Sequence variants of a minibinder against archaeal ribosomal protein uL24

The target was the archaeal large ribosomal subunit protein uL24.

Target sequence: MKSPESTSKQPASAKPRKQRKWLYNMPLHRKQNLVSAMLSKELKDKFKKNSMPLRKGDEVKVLRGDFKGTTGEVSRIDLKNSKIYVTSVTSTKVDGTSVERPVRASNLMITNLDLEDQKRRNMLEKSGVEE

Starting binder sequence: SLQNKIDDLELYIDTYKDSAEEEGDEEGMAFFEDLERILEAIKNGDPDEAERLLFEFLQKIQRAGAPEFILAIAYMAYQIIMEMQQ

Folding the sequences together gives this model.
């Protein structure tokens, strides 16, 4: 006969505890693996958010590296490899052709959001509602 | 606030799912289908179901592998679920 405490119908293995322990050991820097960039001060104030996931069409400013201070539009996002391509961030090959240089999202600041996507716009408008 | 964290989770999932669709990434789309089920359980106020779905997802990607950003989104979901269960 099972004990009265087993009325919860727990499996004999009780493996949920092991799974939670595994999650507790995940590195706290997991948020750093998101492909997101900080918002400009104006956008932070407007939308009450510090950062946003990047989308093709957003305007960004490079915060550090060889292209620090350069602004441009996000032309392509490689989520799997965490590479962001910006229209103004290019290198010139020896033969004179231009090649886009990837940038990590942590080195970018969003200066203008592309709000043509209705879902994105609706979510951002929630944070701007009167409170 | 908890609702702001849920809204952020939804925004990340929707934004990255749209990017995966634009690229024709069918493998990535499977990850977002699972994450959306977890998100819907969270939005329905059912953290126990959300936790069950999340653990199934984590076992699946632990065996098959997943990009780091998928693990980061799963971690966001985990933190929301734990907060809902307090």
């Amino acid at each position: 006969m099972k004990s009265p405490e087993s009325t919860s119908k727990q499996p004999a293995s009780a493996k949920p505890r092991k799974q939670r322990k595994w999650l507790y050991n995940m590195p706290l820097h997991r948020k750093q693996n998101l492909v997101s960039a900080m918002l400009s001060k104006e956008l932070k104030d407007k939308f009450k958010k510090n950062s946003m996931p990047l989308r093709k069409g957003d305007e960004v400013k490079v915060l550090r590296g060889d292209f620090k201070g350069t602004t441009g539009e996000v032309s392509r996002i490689d989520l799997k490899n965490s590479k962001i391509y910006v229209t103004s961030v290019t290198s010139t090959k020896v033969d004179g052709t231009s090649v886009e240089r990837p940038v990590r999202a942590s080195n970018l600041m969003i200066t203008n959001l592309d709000l043509e996507d209705q879902k994105r716009r609706n979510m951002l408008e929630k944070s701007g509602v009167e409170e | 606030s908890l609702q702001n964290k849920i809204d952020d989770l939804e925004l990340y999932i929707d934004t990255y799912k749209d990017s995966a669709e634009e690229e024709g990434d069918e493998e990535g789309m499977a990850f977002f289908e699972d994450l959306e089920r977890i998100l819907e359980a969270i939005k329905n106020g059912d953290p126990d179901e959300a936790e069950r779905l999340l653990f199934e997802f984590l076992q699946k990607i632990q065996r098959a592998g997943a990009p780091e950003f998928i693990l980061a989104i799963a971690y966001m979901a985990y933190q929301i679920i734990m907060e809902m269960q307090q």

All structures and binding outcomes described here were predicted by computation, and none was measured.

Design 1. Glu51Asn, in helix 3 of the binder, replaced a glutamate that formed a salt bridge with target Arg20. Predicted binding was on par with the starting design, which remained the parent sequence. Asn51 made a hydrogen bond to target Gln19, and binder Tyr78 lost contact with target Tyr24. One polar interaction may simply have stood in for another.

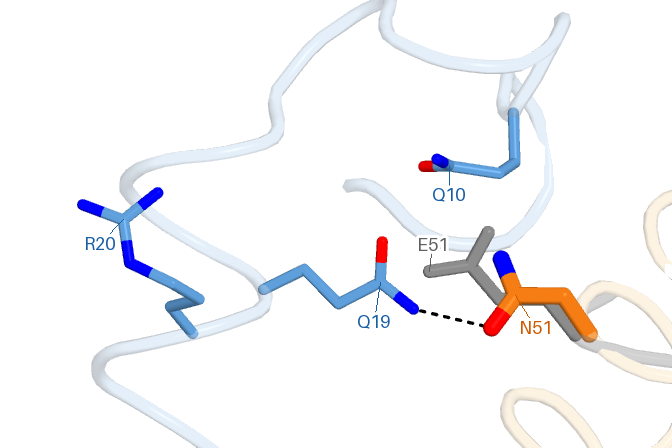
Glu51Asn near target Gln19 and Arg20, with the old side chain in gray, the new one in orange and target residues in blue. Only one of the repeated predictions is pictured each time, with dashes for its possible hydrogen bonds; some don't hold up in repeat predictions, and the text doesn't count them.

Design 2. Leu71Ile altered a helix 4 residue that only grazed target Met26. When modeled, the mutation appeared to leave binding unaffected, and it was not kept. Ile71 rested against Met26, and binder Asp18 and Glu23 gained contacts with target Arg55 and Arg76, respectively, while binder Tyr78 left target Tyr24. The added contacts brought no evident benefit.

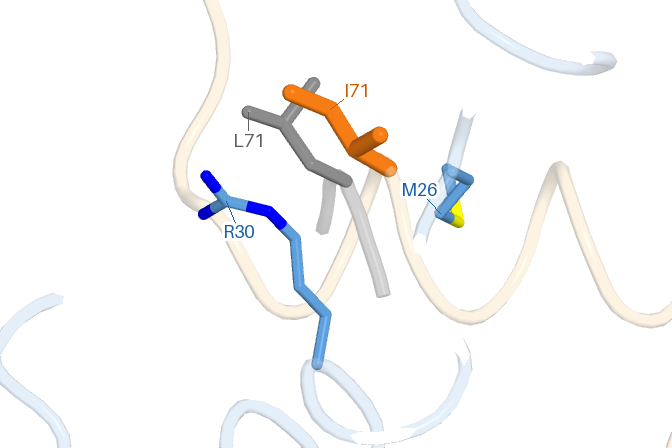
Leu71Ile with target Met26 and Arg30.

Design 3. Phe55Ser removed a helix 3 aromatic ring that lay against target Leu23. The computed hold on the target was essentially unchanged, and the parent sequence was retained. Ser55 made only marginal contact with target Trp22, which suggested that the ring had contributed little.

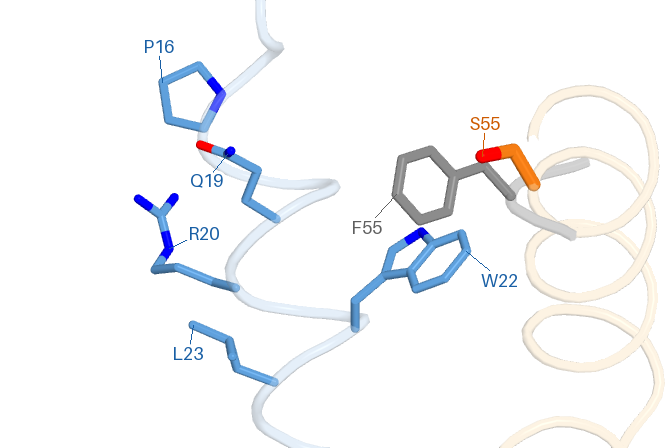
Phe55Ser with target Gln19, Trp22 and Leu23.

Design 4. Asp18Gln+Phe69Tyr changed helices 1 and 4. Asp18 had formed a salt bridge with target Arg55 while lying near the like charge of target Asp117, and Phe69 had contacted target Leu79. With both mutations installed, the design was predicted to be a superior binder and became the parent sequence. Gln18 hydrogen-bonded to both Arg55 and Asp117, and Tyr69 stayed on Leu79. Binder Thr15 and Glu22 also engaged Arg55, although binder Tyr12 lost its hydrogen bond to target Ser36. Relief of charge repulsion was a plausible cause, but neither mutation was tested alone.

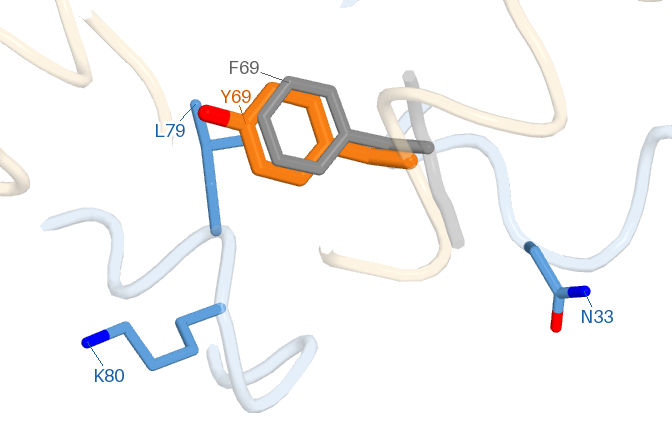
Phe69Tyr with target Asn33, Leu79 and Lys80.

Design 5. Glu22Trp+Tyr75His replaced a helix 1 glutamate paired with target Arg55 and a helix 4 tyrosine resting on target Leu28. The design was expected to bind about as well as the parent sequence and was set aside. Trp22 lay against target Lys56, His75 met target His29, and the hydrogen bond from binder Tyr12 to target Ser36 returned. These contacts may have offset those given up.

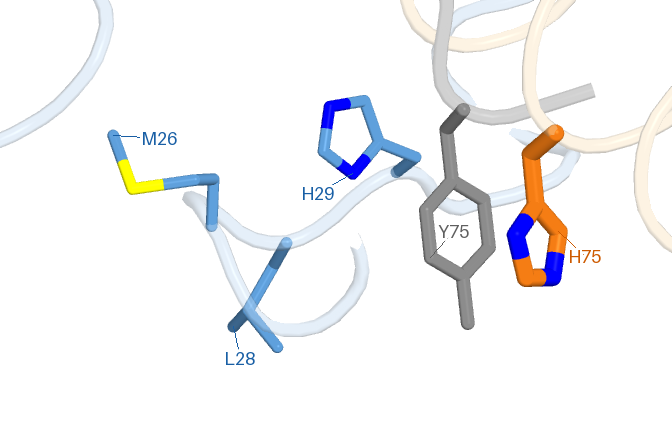
Tyr75His with target Met26, Leu28 and His29.

Design 6. Leu11Phe+Gln18Asp affected two helix 1 residues. Leu11 had nestled among target Met52, Pro53, Arg120 and Met123, and Gln18 had bridged target Arg55 and Asp117. In the model, the pair severely impaired binding and was rejected. Phe11 kept the leucine's partners and also reached target Leu124, while Asp18 restored both the salt bridge to Arg55 and the negative charge beside Asp117. Crowding by the ring, renewed repulsion or both could have been responsible.

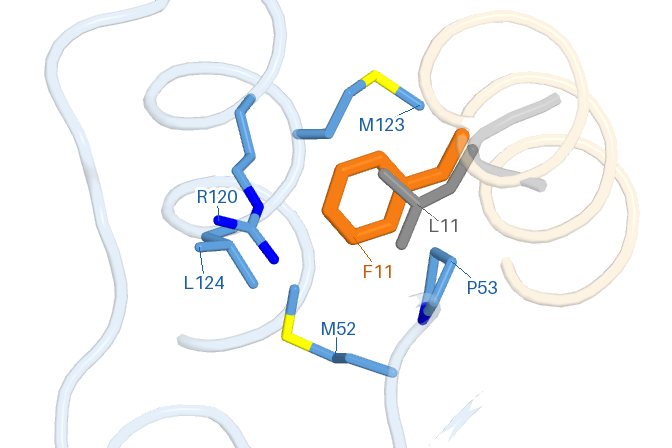
Leu11Phe with target Met52, Pro53, Arg120, Met123 and Leu124.

Design 7. Leu11Phe+Ala72Ser combined the same leucine replacement with mutation of a helix 4 alanine that touched target Asn33 and Leu34. The predicted hold on the target loosened, and the parent sequence stood. Phe11 again reached target Leu124. Ser72 contacted target Gln32 and Leu34 and hydrogen-bonded to the Asn33 backbone. Since both designs containing Phe11 had fared poorly, the ring was plausibly too bulky for its site, although a cost of burying the serine hydroxyl could not be excluded.

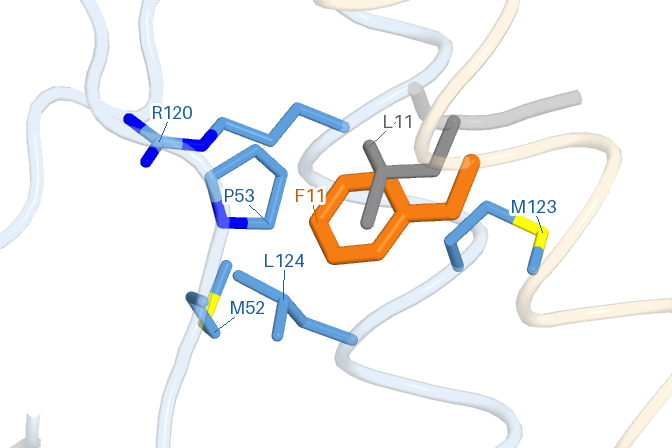
Leu11Phe among target Met52, Pro53, Arg120, Met123 and Leu124.

Design 8. Glu10Gly+Leu58Gln removed a helix 1 side chain lying on target Met123 and replaced a helix 3 leucine adjoining target Trp22. The result was computed to be an equivalent binder and was not carried forward. Gly10 scarcely reached Met123, whereas Gln58 retained Trp22 and added target Asn25. Binder Glu23 also met target Ile77. Neither original side chain seemed essential.

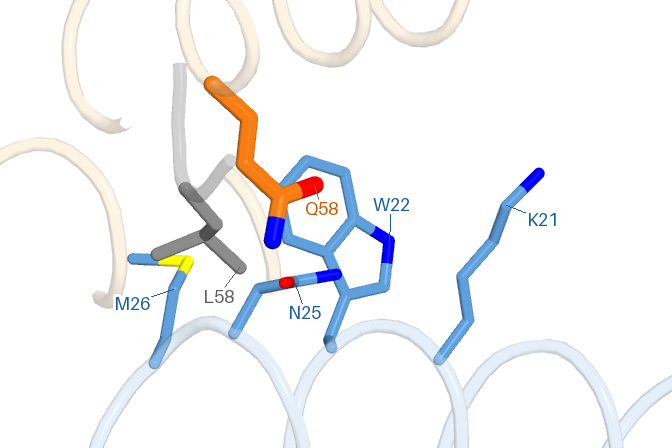
Leu58Gln with target Trp22 and Asn25.

Design 9. Tyr12Met+Glu51Asp exchanged a helix 1 tyrosine spanning target Leu34, Ser36 and Pro53, and shortened a glutamate that had no consistent partner in this parent sequence. Predicted binding was comparable, and neither mutation was adopted. Met12 retained only Leu34, and binder Ala72 and Met76 lost contact with target Asn33 and Leu34, respectively. New salt bridges, from Asp51 to target Arg20 and from binder Glu68 to target Arg30, may have compensated for the reduced packing.

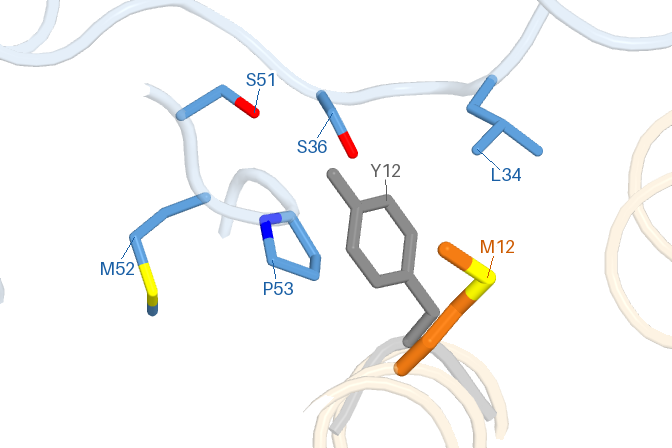
Tyr12Met with target Leu34, Ser36 and Pro53.

Design 10. Ala20Arg+Glu68His replaced a helix 1 alanine that brushed target Leu79 and a helix 4 glutamate hydrogen-bonded to target Asn33. Modeled together, the mutations appeared to impair binding and were discarded. Arg20 lay along Leu79, and His68 hydrogen-bonded to target Ser82 and to the backbone of Asn33 and Leu79. Binder Thr15 lost contact with target Arg55. The contacts, mostly gains, did not explain the result, though a shift toward positive charge may have suited this lysine- and arginine-rich surface poorly.

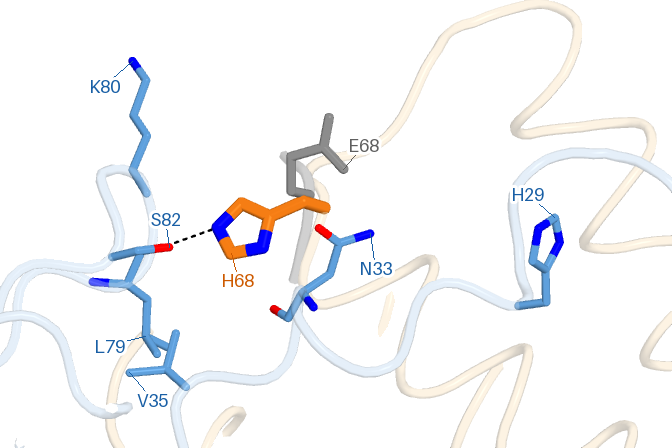
Glu68His with target Asn33, Leu79 and Ser82.

Design 11. Gln18Glu+Tyr78Met altered the glutamine linking target Arg55 and Asp117, along with a helix 4 tyrosine in slight contact with target Leu23. The modeled hold on the target stayed about the same, so the parent sequence was kept. Glu18 formed a salt bridge with Arg55 but sat near the like charge of Asp117, and Met78 settled against target Tyr24 and Leu28. Either the new nonpolar contacts balanced a charge penalty, or the flexible glutamate incurred little penalty.

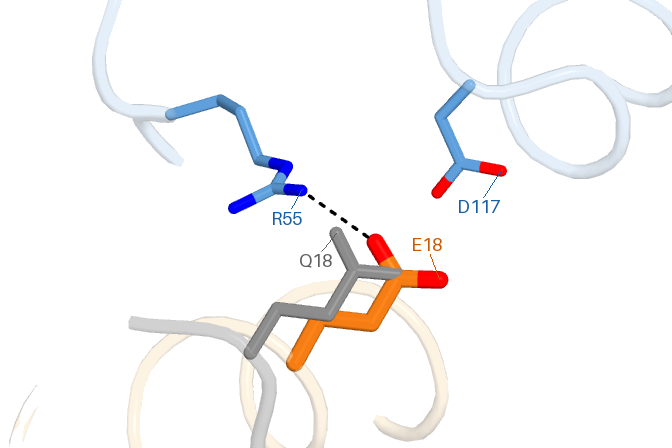
Gln18Glu with target Arg55 and Asp117.

Design 12. Thr15Phe enlarged a helix 1 residue seated against target Pro53 and Arg55. With this mutation installed, the design was predicted to be a far inferior binder and was dropped. Phe15 kept both partners and added target Leu54, but binder Gln18, Ala72 and Met76 lost their respective interactions with target Asp117, Asn33 and Leu34. Losses in both helices suggested that the ring did not fit the threonine's space and shifted the binder on the target.

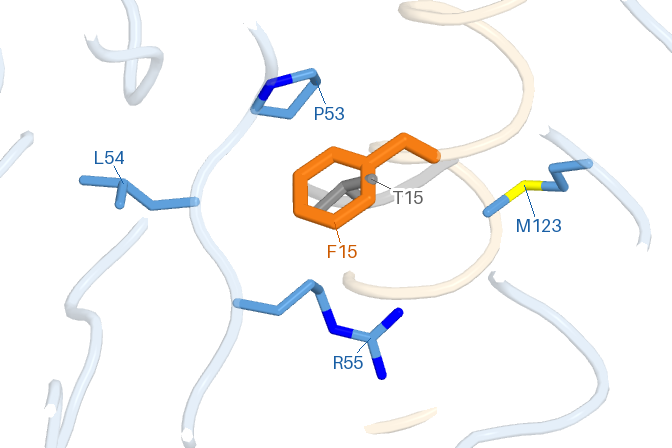
Thr15Phe with target Pro53, Leu54 and Arg55.

Design 13. Leu71Phe replaced a helix 4 leucine that, in this parent sequence, contacted target His29. The prediction indicated a better binder, which became the new parent sequence. Phe71 lay against target Pro27, binder Glu68 gained a salt bridge with target Arg30, and binder Tyr75 reached target Lys31. Aromatic rings often stack well on proline, and the broader side chain probably covered this loop more effectively than leucine or isoleucine had.

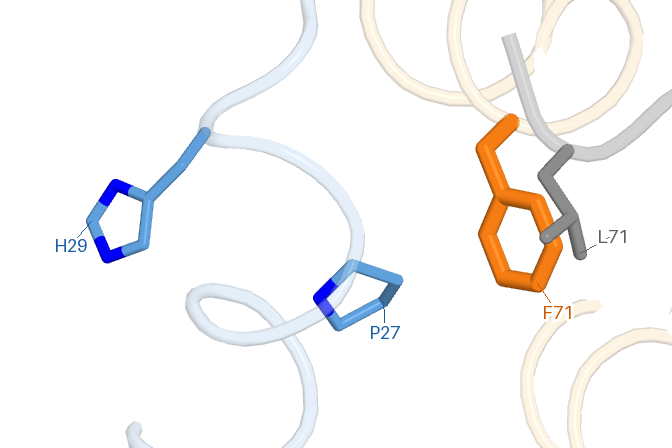
Leu71Phe with target Pro27 and His29.

Design 14. Glu22Asp+Ile73Val shortened the helix 1 glutamate paired with target Arg55 and a helix 4 isoleucine at the fringe of target Leu34. In the model, the pair appeared to enhance binding, and both mutations entered the parent sequence. Asp22 only skimmed target Lys56, and Val73 remained marginal to Leu34. Binder Gln18 lost its hydrogen bonds to target Arg55 and Asp117, and binder Asp14 approached the like charge of Asp117. These contacts did not account for the improvement, which could not be assigned to either mutation.

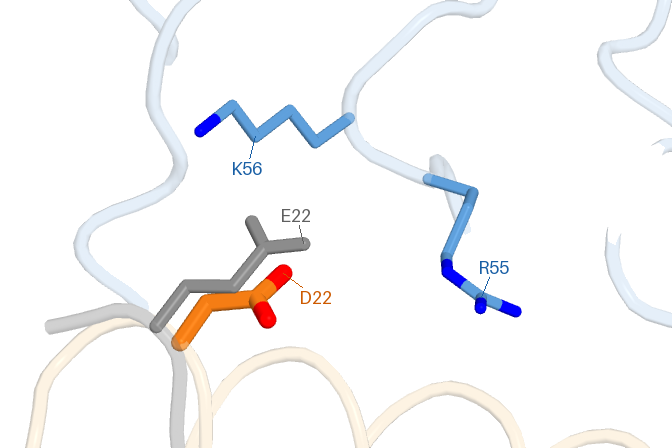
Glu22Asp with target Arg55 and Lys56.

Design 15. Tyr12Val placed a short, branched side chain where tyrosine had covered target Leu34, Ser36 and Pro53. The computed hold on the target weakened, and the mutation was not retained. Val12 touched only Pro53, while binder Leu11 traded target Met52 for Met123. Methionine had kept the Leu34 contact and been tolerated, albeit alongside a second mutation, so reach toward Leu34 may have been what mattered. Valine's low helix propensity could also have contributed.

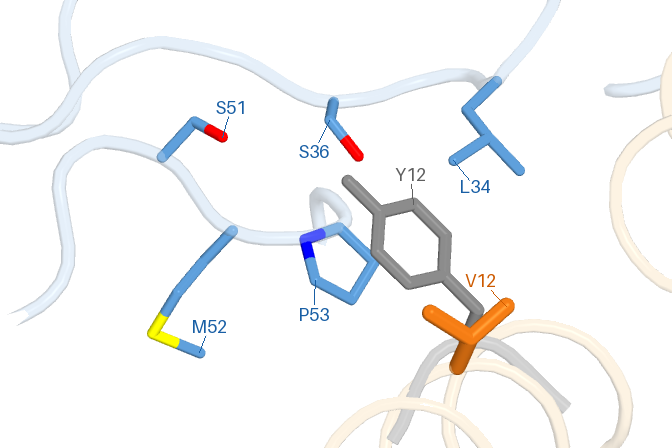
Tyr12Val with target Leu34, Ser36 and Pro53.

Design 16. Phe55Leu replaced the helix 3 ring, which now contacted target Gln19, Trp22 and Leu23. The design was predicted to be an equivalent binder, leaving the parent sequence in place. Leu55 retained only Leu23. As with serine, the position seemed to matter less than its contacts implied.

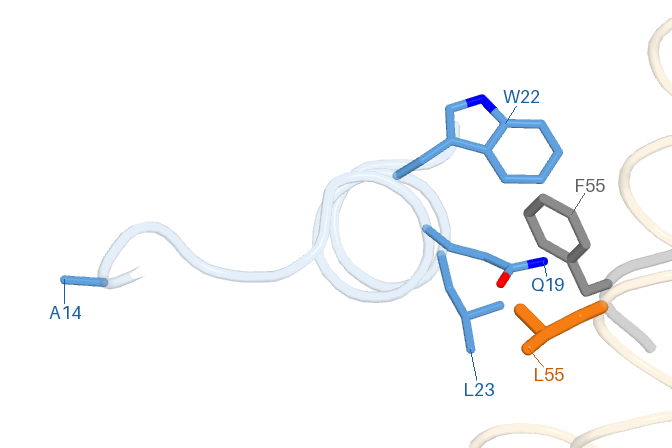
Phe55Leu with target Gln19, Trp22 and Leu23.

Design 14 ranked highest overall. It carried Asp18Gln+Glu22Asp+Phe69Tyr+Leu71Phe+Ile73Val, had a confidently modeled interface and was predicted to bind far better than the starting design.

Final binder sequence: SLQNKIDDLELYIDTYKQSAEDEGDEEGMAFFEDLERILEAIKNGDPDEAERLLFEFLQKIQRAGAPEYIFAVAYMAYQIIMEMQQ

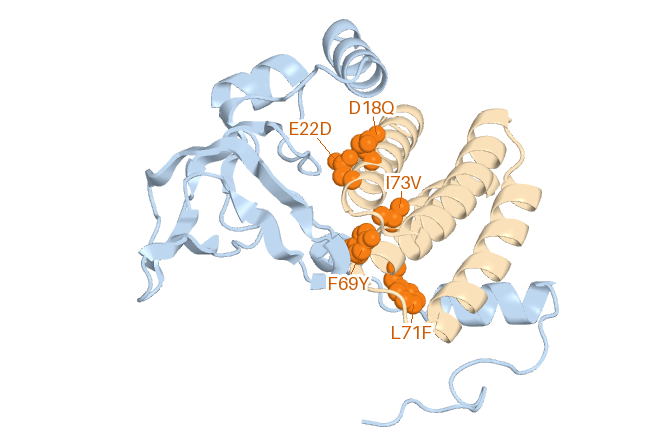
The final complex, with the target in pale blue, the binder in pale orange and side chains that differ from the start as orange spheres.

Taken together, the predictions favored an interface carried by binder helices 1 and 4. In helix 1, they favored closely fitted side chains around target Pro53: leucine at position 11, a residue long enough to reach target Leu34 at 12, and a small residue such as threonine at 15. Binder Tyr16, which was never varied, joined this cluster and hydrogen-bonded to the backbone of target Val35. Neutral glutamine appeared preferable to aspartate at position 18, beside target Arg55 and Asp117, although glutamate was tolerated in one pairing.

In helix 4, the clearest predicted preference was for phenylalanine at position 71, near target Pro27 to Arg30. The best design also placed Tyr69 on target Leu79, and Ala72 and Met76 on target Leu34. Acidic binder residues, including Asp7, Asp8, Glu23 and Glu68, paired with the target's lysines and arginines. Binder Asp22 and Val73 were favored as a pair for unresolved reasons, whereas helix 3 positions 51, 55 and 58 were permissive. The predictions argued against a bulky ring at binder position 15 and valine at 12 and, less certainly because the mutations came in pairs, against Phe11, Asp18 and the combination of Arg20 with His68.